Q: What chemical problem does this site pose for a binder?

A: The target, a dinitrogenase iron-molybdenum cofactor biosynthesis domain-containing protein from Draconibacterium, presents a strand edge beside helices. A binder has to cover hydrophobic side chains while satisfying backbone hydrogen-bonding groups and accommodating nearby charges. The structures and outcomes discussed here are computed rather than measured, with each predicted complex judged at its interface.

Q: The target sequence is: MKKVAIPIANKKISEYLCGCSHFAFYDMDTKNTTISKKEVIDFSNADEVRLWIKNNGITDLILHRIKKELIGIFTSEKINLFVGVPMVSAGQIIEAYRCGKLESDKKIITEITN

The starting binder is a nanobody: QVQLVESGGGSVQAGGSLRLSCAASGSNFRILDTGWYRQAPGKQRELVAAIYSDGSTYYADFVKGRFTISRDNAKNTVYLQMNSLKPEDTAVYYCKALIARGKSGVRIRYYWGQGTQVTVSS

Folding the sequences together gives this model.
Amino acid sequence: MKKVAIPIANKKISEYLCGCSHFAFYDMDTKNTTISKKEVIDFSNADEVRLWIKNNGITDLILHRIKKELIGIFTSEKINLFVGVPMVSAGQIIEAYRCGKLESDKKIITEITN
Amino acid sequence: QVQLVESGGGSVQAGGSLRLSCAASGSNFRILDTGWYRQAPGKQRELVAAIYSDGSTYYADFVKGRFTISRDNAKNTVYLQMNSLKPEDTAVYYCKALIARGKSGVRIRYYWGQGTQVTVSS
């Protein structure tokens, strides 16, 4: 079972996790979509991140940008992490995800390593 | 699936040298950065050296110019040349790589190797 999380700002994928207004959650088996309420999650705190993942049943996370420090946490929690996805609507992103067509901006991927 | 394999460990006398290799194998991946870590018995794992995608490097203070990290992109291999080895360098050495997989490298995660033992006798 896969449940995909996409952080949202201004009806598009958020540039960063910390700047999002909410999350869109997609259950890939049931095709249900849910929206998180506004919450403050300290993504620099590994225990808060682990609890958020467990409480929401997240398996996949799709992002535009990410701070490198978070990649280790998501790796240890076995999250399928996708980065560099264009700043478009969640609907467009989830359709590309379903079709195996997600692509990244290579400049964003390169930024992570610096 | 991507797999990291360390090699080149072993036993040497103090003042000796060893060259560790970290080879990545698999399909459809690119290595973004690689770090060497070590863990001595009863101690926490600590970063020794790293090489980043732009070719820049980092060295922990305790290596003091004795170790050199380098990479061969054609072989997907990162090396740690360890010179002037001391008994306190005795540890299991692990490589850790940030790897991008999939289309344009969209899927990102860290991978760890299994470790290679380095033993330096006085």

Numbering runs sequentially along each chain, and substitutions are always in the binder. What does L32A do?

A: L32, in CDR1, rests against target I109 and T113. Alanine brings a large predicted loss. No reliable pose emerges, possibly because a methyl group cannot cover that helical patch.

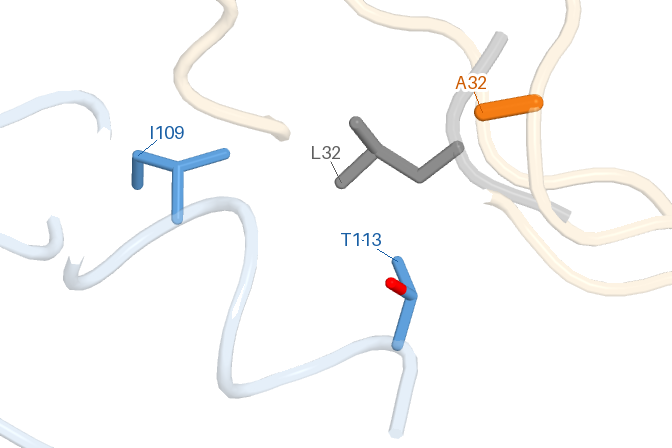
L32A, overlaid on the earlier pose, near target I109 and T113, with the old side chain gray, the new one orange and target residues blue. In every panel, a dashed line is a polar contact in that particular model; the text goes by what most predictions agree on, which may be fewer bonds.

Q: What about Y110W?

A: Y110, in CDR3, lies against target I71 and G72 and makes a backbone hydrogen bond to T75. The variant is far inferior by the score. It has no dependable pose, so there are no contacts to explain the loss.

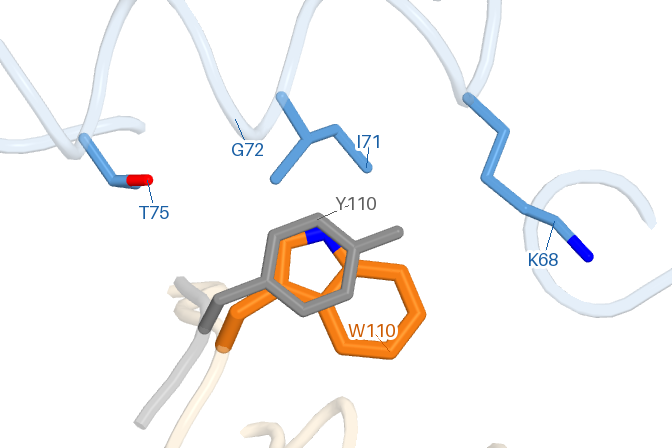
Y110W with target K68, I71, G72 and T75.

Q: How does G105P fare?

A: G105, in CDR3, only grazes target S104 and I109. The modelled interaction gets stronger, and this becomes the current lead. Proline nestles against target F82, Y97 and L102, while binder V106 trades F82 and L102 for target I109. Backbone hydrogen bonds to target S104 now come from binder K103 and V106 instead of binder S104. The ring probably fills a hydrophobic patch and stiffens the loop.

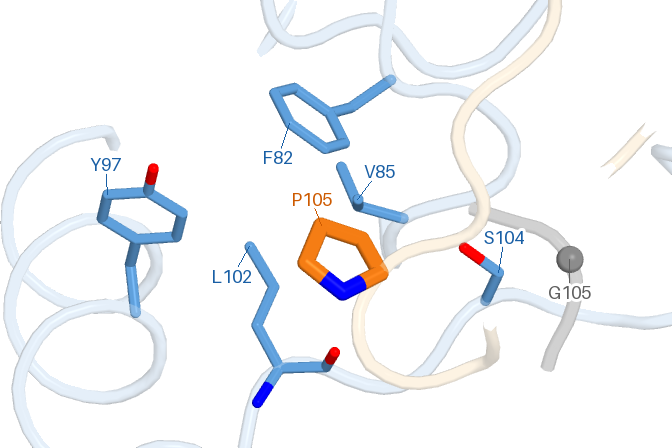
G105P, with the old binder overlaid on the new pose, near target F82, Y97 and L102.

Q: And Y52K?

A: Y52, in CDR2, has marginal contact with target K68 and T113. Lysine gives a predicted gain, making G105P/Y52K the current lead. It merely brushes T113, so the contacts leave the gain unexplained.

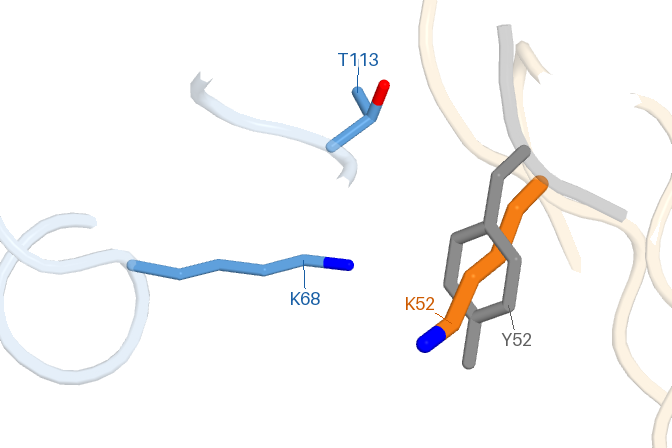
Y52K beside target K68 and T113.

Q: What happens with S53N/Y110W?

A: S53, in CDR2, hydrogen-bonds to target T113, and Y110 covers target I71 and G72. The pair is about level by the score and is not kept. Asparagine touches T113 without the hydrogen bond, while tryptophan meets target K68 and I71 and retains the backbone bond to T75. Tryptophan can therefore fit, though whether S53N or the inherited substitutions allow it is unresolved.

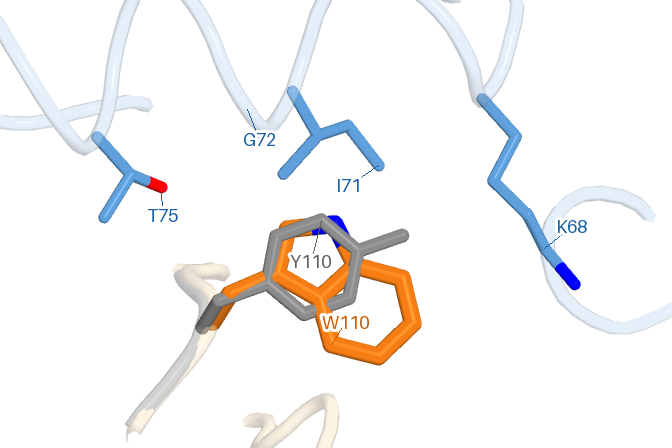
Y110W, from S53N/Y110W, with target K68, I71, G72 and T75.

Q: What does I108L do?

A: I108, in CDR3, contacts target I71, L81 and V83, and pairs its backbone with L81. Predicted binding is essentially unchanged, so the current lead stands. Leucine keeps the pairing and sits against target V83 and I112, while binder D33 loses contact with target T113. The isomers seem to offer comparable hydrophobic packing.

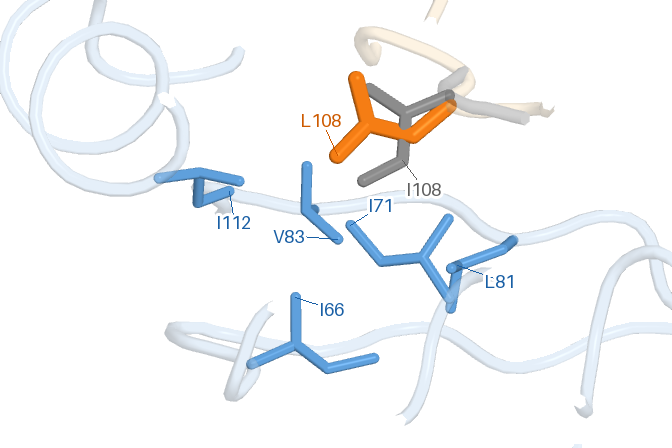
I108L among target I71, L81, V83 and I112.

Q: And K103R?

A: K103, in CDR3, shares a backbone hydrogen bond with target S104. The modelled interaction holds steady, and lysine stays. Arginine preserves that bond and adds a salt bridge to target E103, whose benefit may be offset by the cost of desolvating the charges.

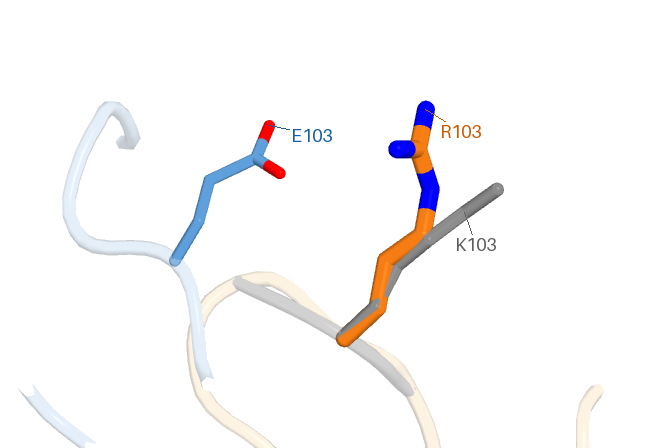
K103R beside target E103.

Q: How about I108M?

A: I108 sits among target I71, L81 and V83 at the paired strand. Methionine is predicted to bind far more weakly. No convincing pose is found; perhaps a flexible, unbranched chain fills this space less well than isoleucine or leucine.

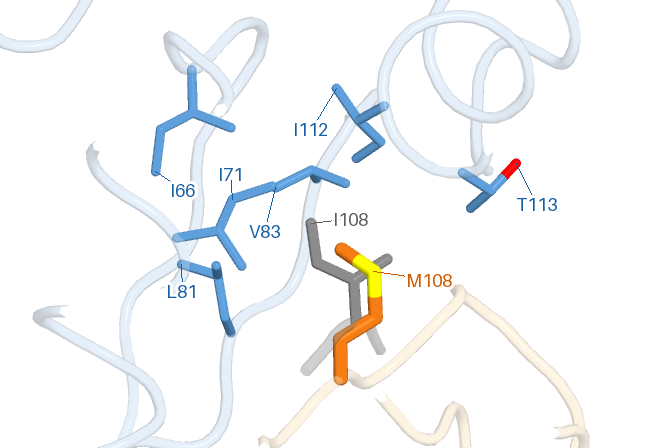
I108M among target I71, L81, V83 and I112.

Q: What comes of K52R?

A: K52 only skims target T113. There is no clear predicted change, and the current lead remains. Arginine brings its positive charge near target K68, a potential repulsion that appears to cost little.

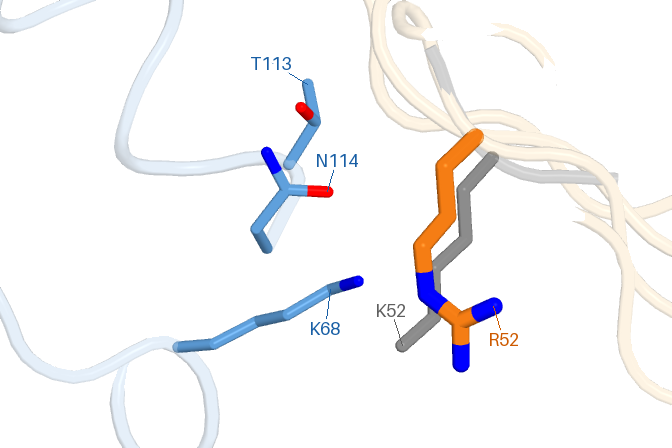
K52R near target K68, T113 and N114.

Q: And R107H?

A: R107, in CDR3, hydrogen-bonds to target N80 and lies across N80 and F82. The variant is comparable by the score and is not adopted. Histidine reproduces those contacts, suggesting that arginine's length and charge are dispensable.

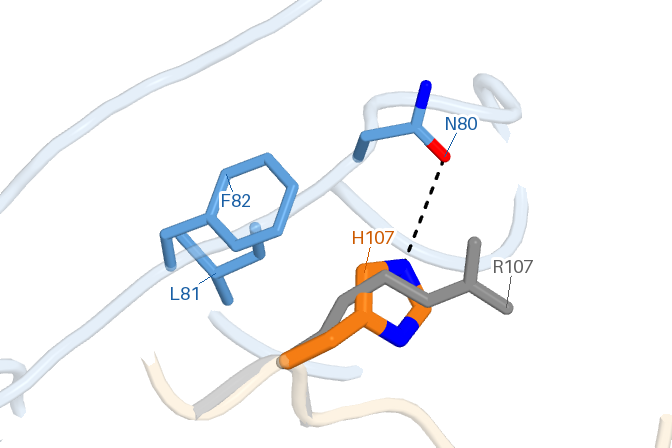
R107H along target N80, L81 and F82.

Q: What does D33F do?

A: D33, in CDR1, forms a salt bridge with target K68 and touches T113. Predicted binding stays much the same, and aspartate is retained. Phenylalanine gives up the bridge and only grazes T113. Binder K52 gains contact with that threonine, while binder L32 and S53 lose their packing and hydrogen bond to it. The salt bridge appears not to be essential.

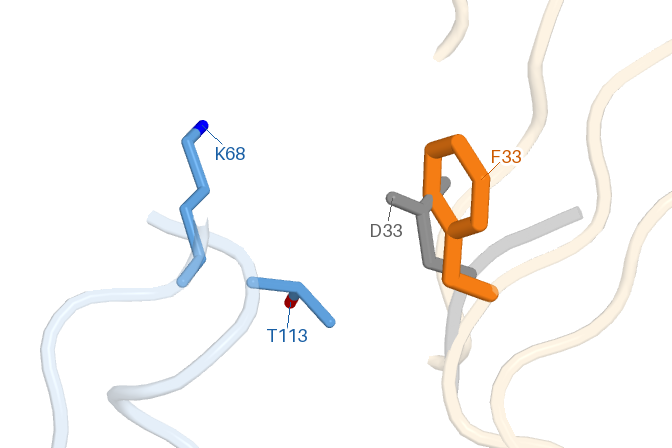
D33F beside target K68 and T113.

Q: How does Y110A fare?

A: Y110 covers target I71 and G72, with its backbone bond to T75. The modelled interaction gets much weaker. The binder shifts, with A110 and I108 meeting target T75 and binder R30 hydrogen-bonding to target T113. Binder D33 loses its contacts and S53 its hydrogen bond. A large ring against this helix probably helps set the orientation.

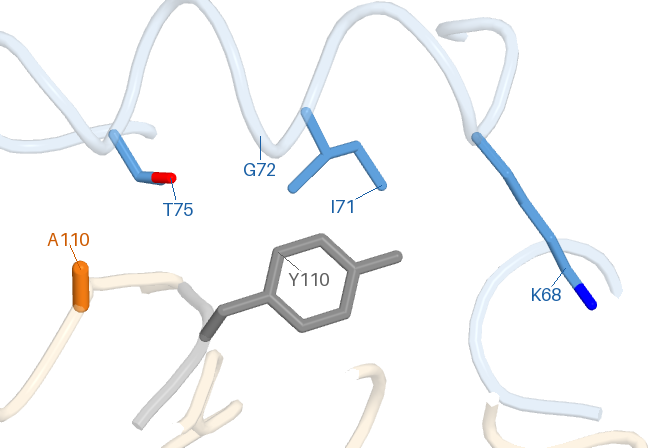
Y110A with target K68, I71, G72 and T75.

Q: What about R107Y/I108T?

A: R107 engages target N80 and F82, and I108 engages target I71, L81 and V83. The result is a large predicted loss, with no trustworthy pose. A small, polar threonine may suit that hydrophobic space poorly, but neither substitution appears alone, so the blame cannot be assigned.

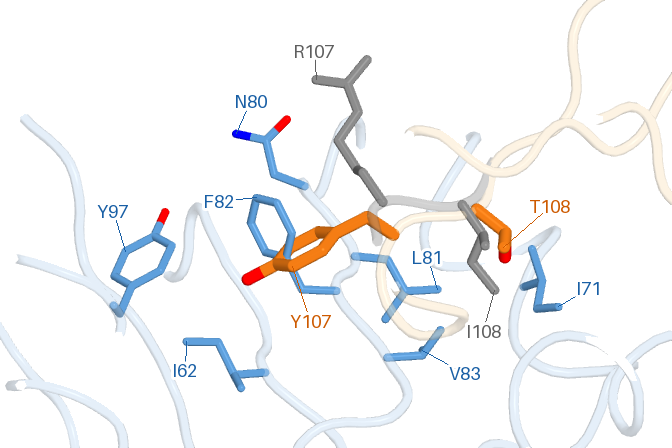
R107Y/I108T, overlaid on the earlier pose, near target I71, N80, L81, F82 and V83.

Q: And L32W?

A: L32 spans target I109 and T113. This variant is predicted to bind more weakly. Tryptophan reaches only T113, and binder D33 and S53 lose their interactions with that residue. Taken with L32A, this suggests a patch suited to a medium-sized aliphatic side chain.

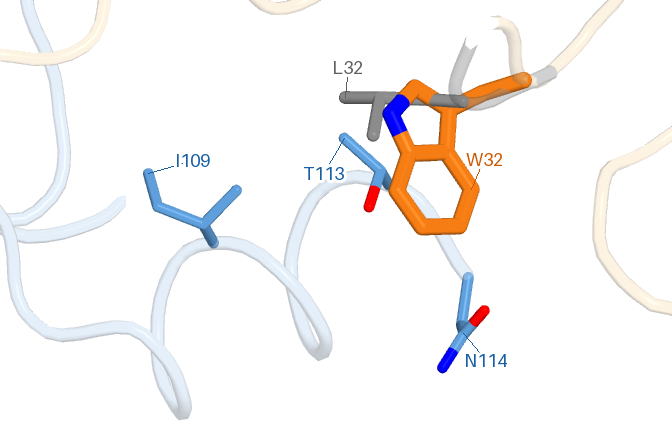
L32W near target I109, T113 and N114.

Q: What happens with Y110F?

A: Y110 rests on target I71 and G72. The two designs are about even by the score, so tyrosine stays. Phenylalanine keeps those contacts and the backbone bond to target T75 and also reaches K68, although binder S53 loses its hydrogen bond. The ring seems to matter more than the hydroxyl.

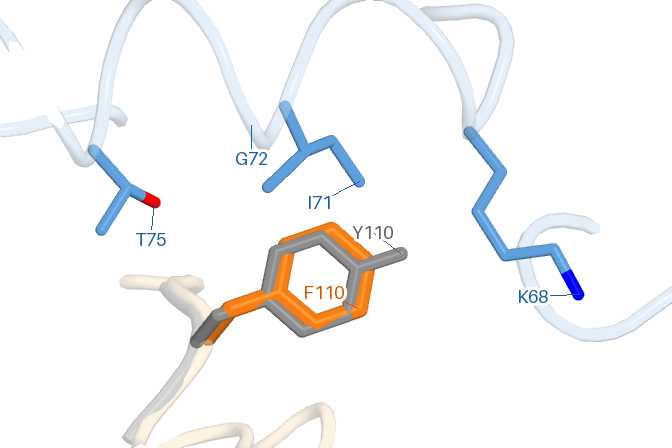
Y110F with target K68, I71, G72 and T75.

Q: What does R101E/I108L do?

A: R101, in CDR3, has no persistent target contact, while I108 touches target I71, L81 and V83. The variant is predicted to bind more tightly and becomes the current lead. Leucine contacts I71 and V83 and keeps the backbone pairing with L81; glutamate finds no steady partner. Since I108L alone is neutral on the same background, R101E is implicated, by itself or together with leucine. Reducing the loop's positive charge might help near a lysine-rich target, but no contact establishes that.

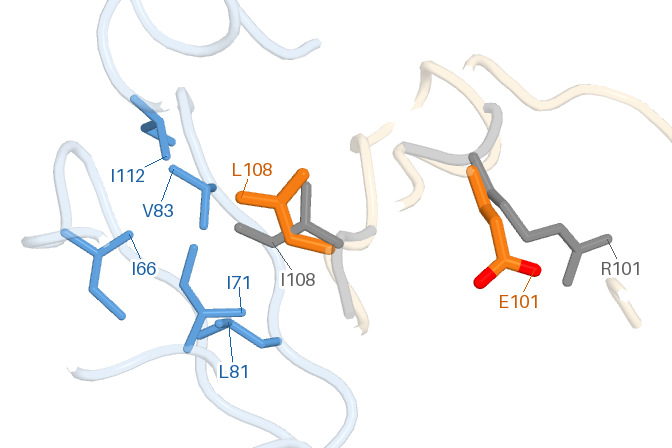
R101E/I108L, with target I71, L81, V83 and I112.

Q: And R107L?

A: R107 lies over target N80 and F82, hydrogen-bonding to N80. The modelled interaction is about as strong as before, and arginine remains. Leucine keeps the packing without the bond, so covering this surface is probably the position's main job.

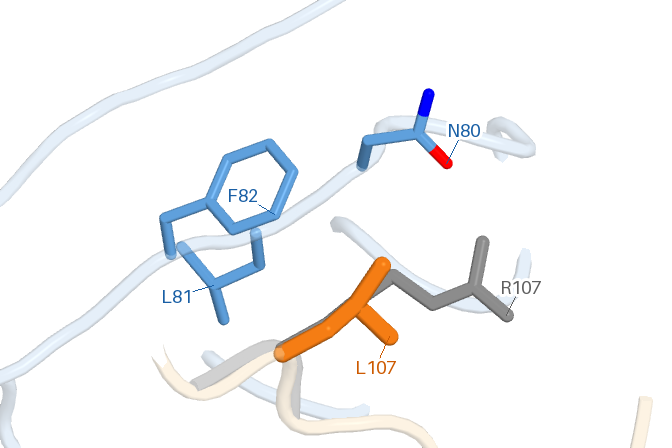
R107L along target N80, L81 and F82.

Q: How about L98F/R109Y?

A: Both are in CDR3, where L98 touches target I71 and R109 hydrogen-bonds to target N80. The pair is far inferior by the score. Phenylalanine contacts target K68, I71 and T113, and tyrosine exchanges the N80 bond for contact with T75. Binder L108 reaches target T113, but binder L32 leaves target I109 and S53 loses its hydrogen bond. Added bulk may disturb neighboring loops, though the two effects cannot be separated.

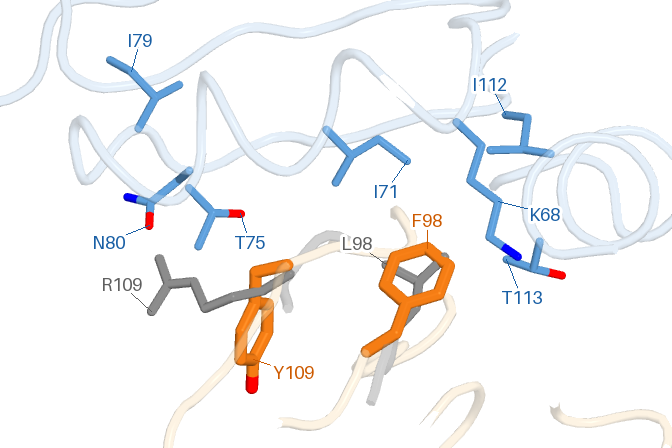
L98F/R109Y near target K68, I71, T75, N80 and T113.

Q: What does L98V do?

A: L98 leans on target I71. Valine produces a large predicted loss. It only brushes target I71 and T75, and the pose moves. Binder R30, S104 and P105 gain contacts with target T113, S104 and E103, respectively, but binder L32 leaves target I109, D33 loses its salt bridge and S53 its hydrogen bond. Valine is probably too short to brace the binder against the helix.

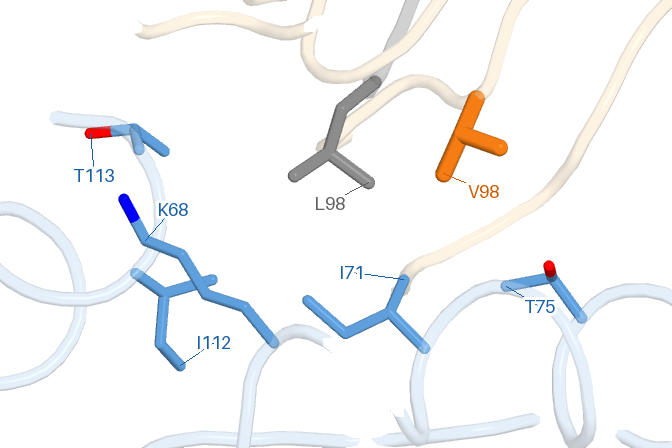
L98V near target K68, I71 and T75.

Q: Which design comes out best overall?

A: Y52K/R101E/G105P/I108L is far superior to the start by the score, and its interface is confidently predicted. Its sequence is: QVQLVESGGGSVQAGGSLRLSCAASGSNFRILDTGWYRQAPGKQRELVAAIKSDGSTYYADFVKGRFTISRDNAKNTVYLQMNSLKPEDTAVYYCKALIAEGKSPVRLRYYWGQGTQVTVSS

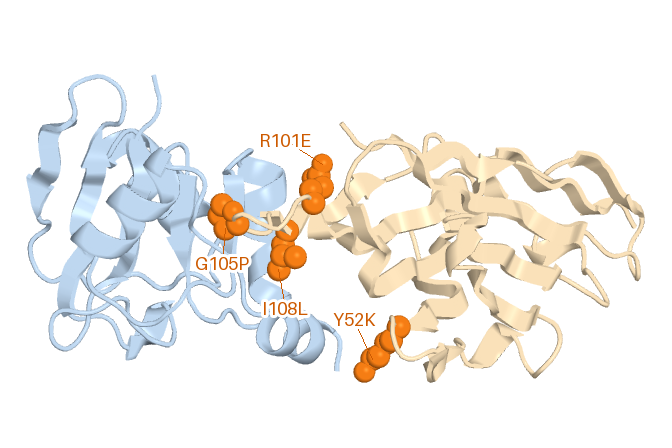
The whole final complex, with the target pale blue, the binder pale orange and side chains that differ from the start as orange spheres.

Q: What does this target want from a binder?

A: The predictions favor a CDR3 that hydrogen-bonds through its backbone, with binder 103, 106 and 108 meeting target S104, V83 and L81, surrounded by well-fitted hydrophobic side chains. That means proline at 105 against target F82, Y97 and L102; leucine or isoleucine at 108 against target V83; leucine at 98 and tyrosine or phenylalanine at 110 against target I71; and, from CDR1, leucine at 32 against target I109 and T113.

They also favor lysine at 52 and, alongside L108, glutamate at 101, for reasons the contacts do not reveal. Binder positions 33, 103 and 107 tolerate change, and individual salt bridges appear to add little. The predictions argue against shrinking 32, 98 or 110, placing tryptophan at 32 or methionine at 108, and the pairs R107Y/I108T and L98F/R109Y. Tryptophan at 110 is a risk that depends on the surrounding sequence.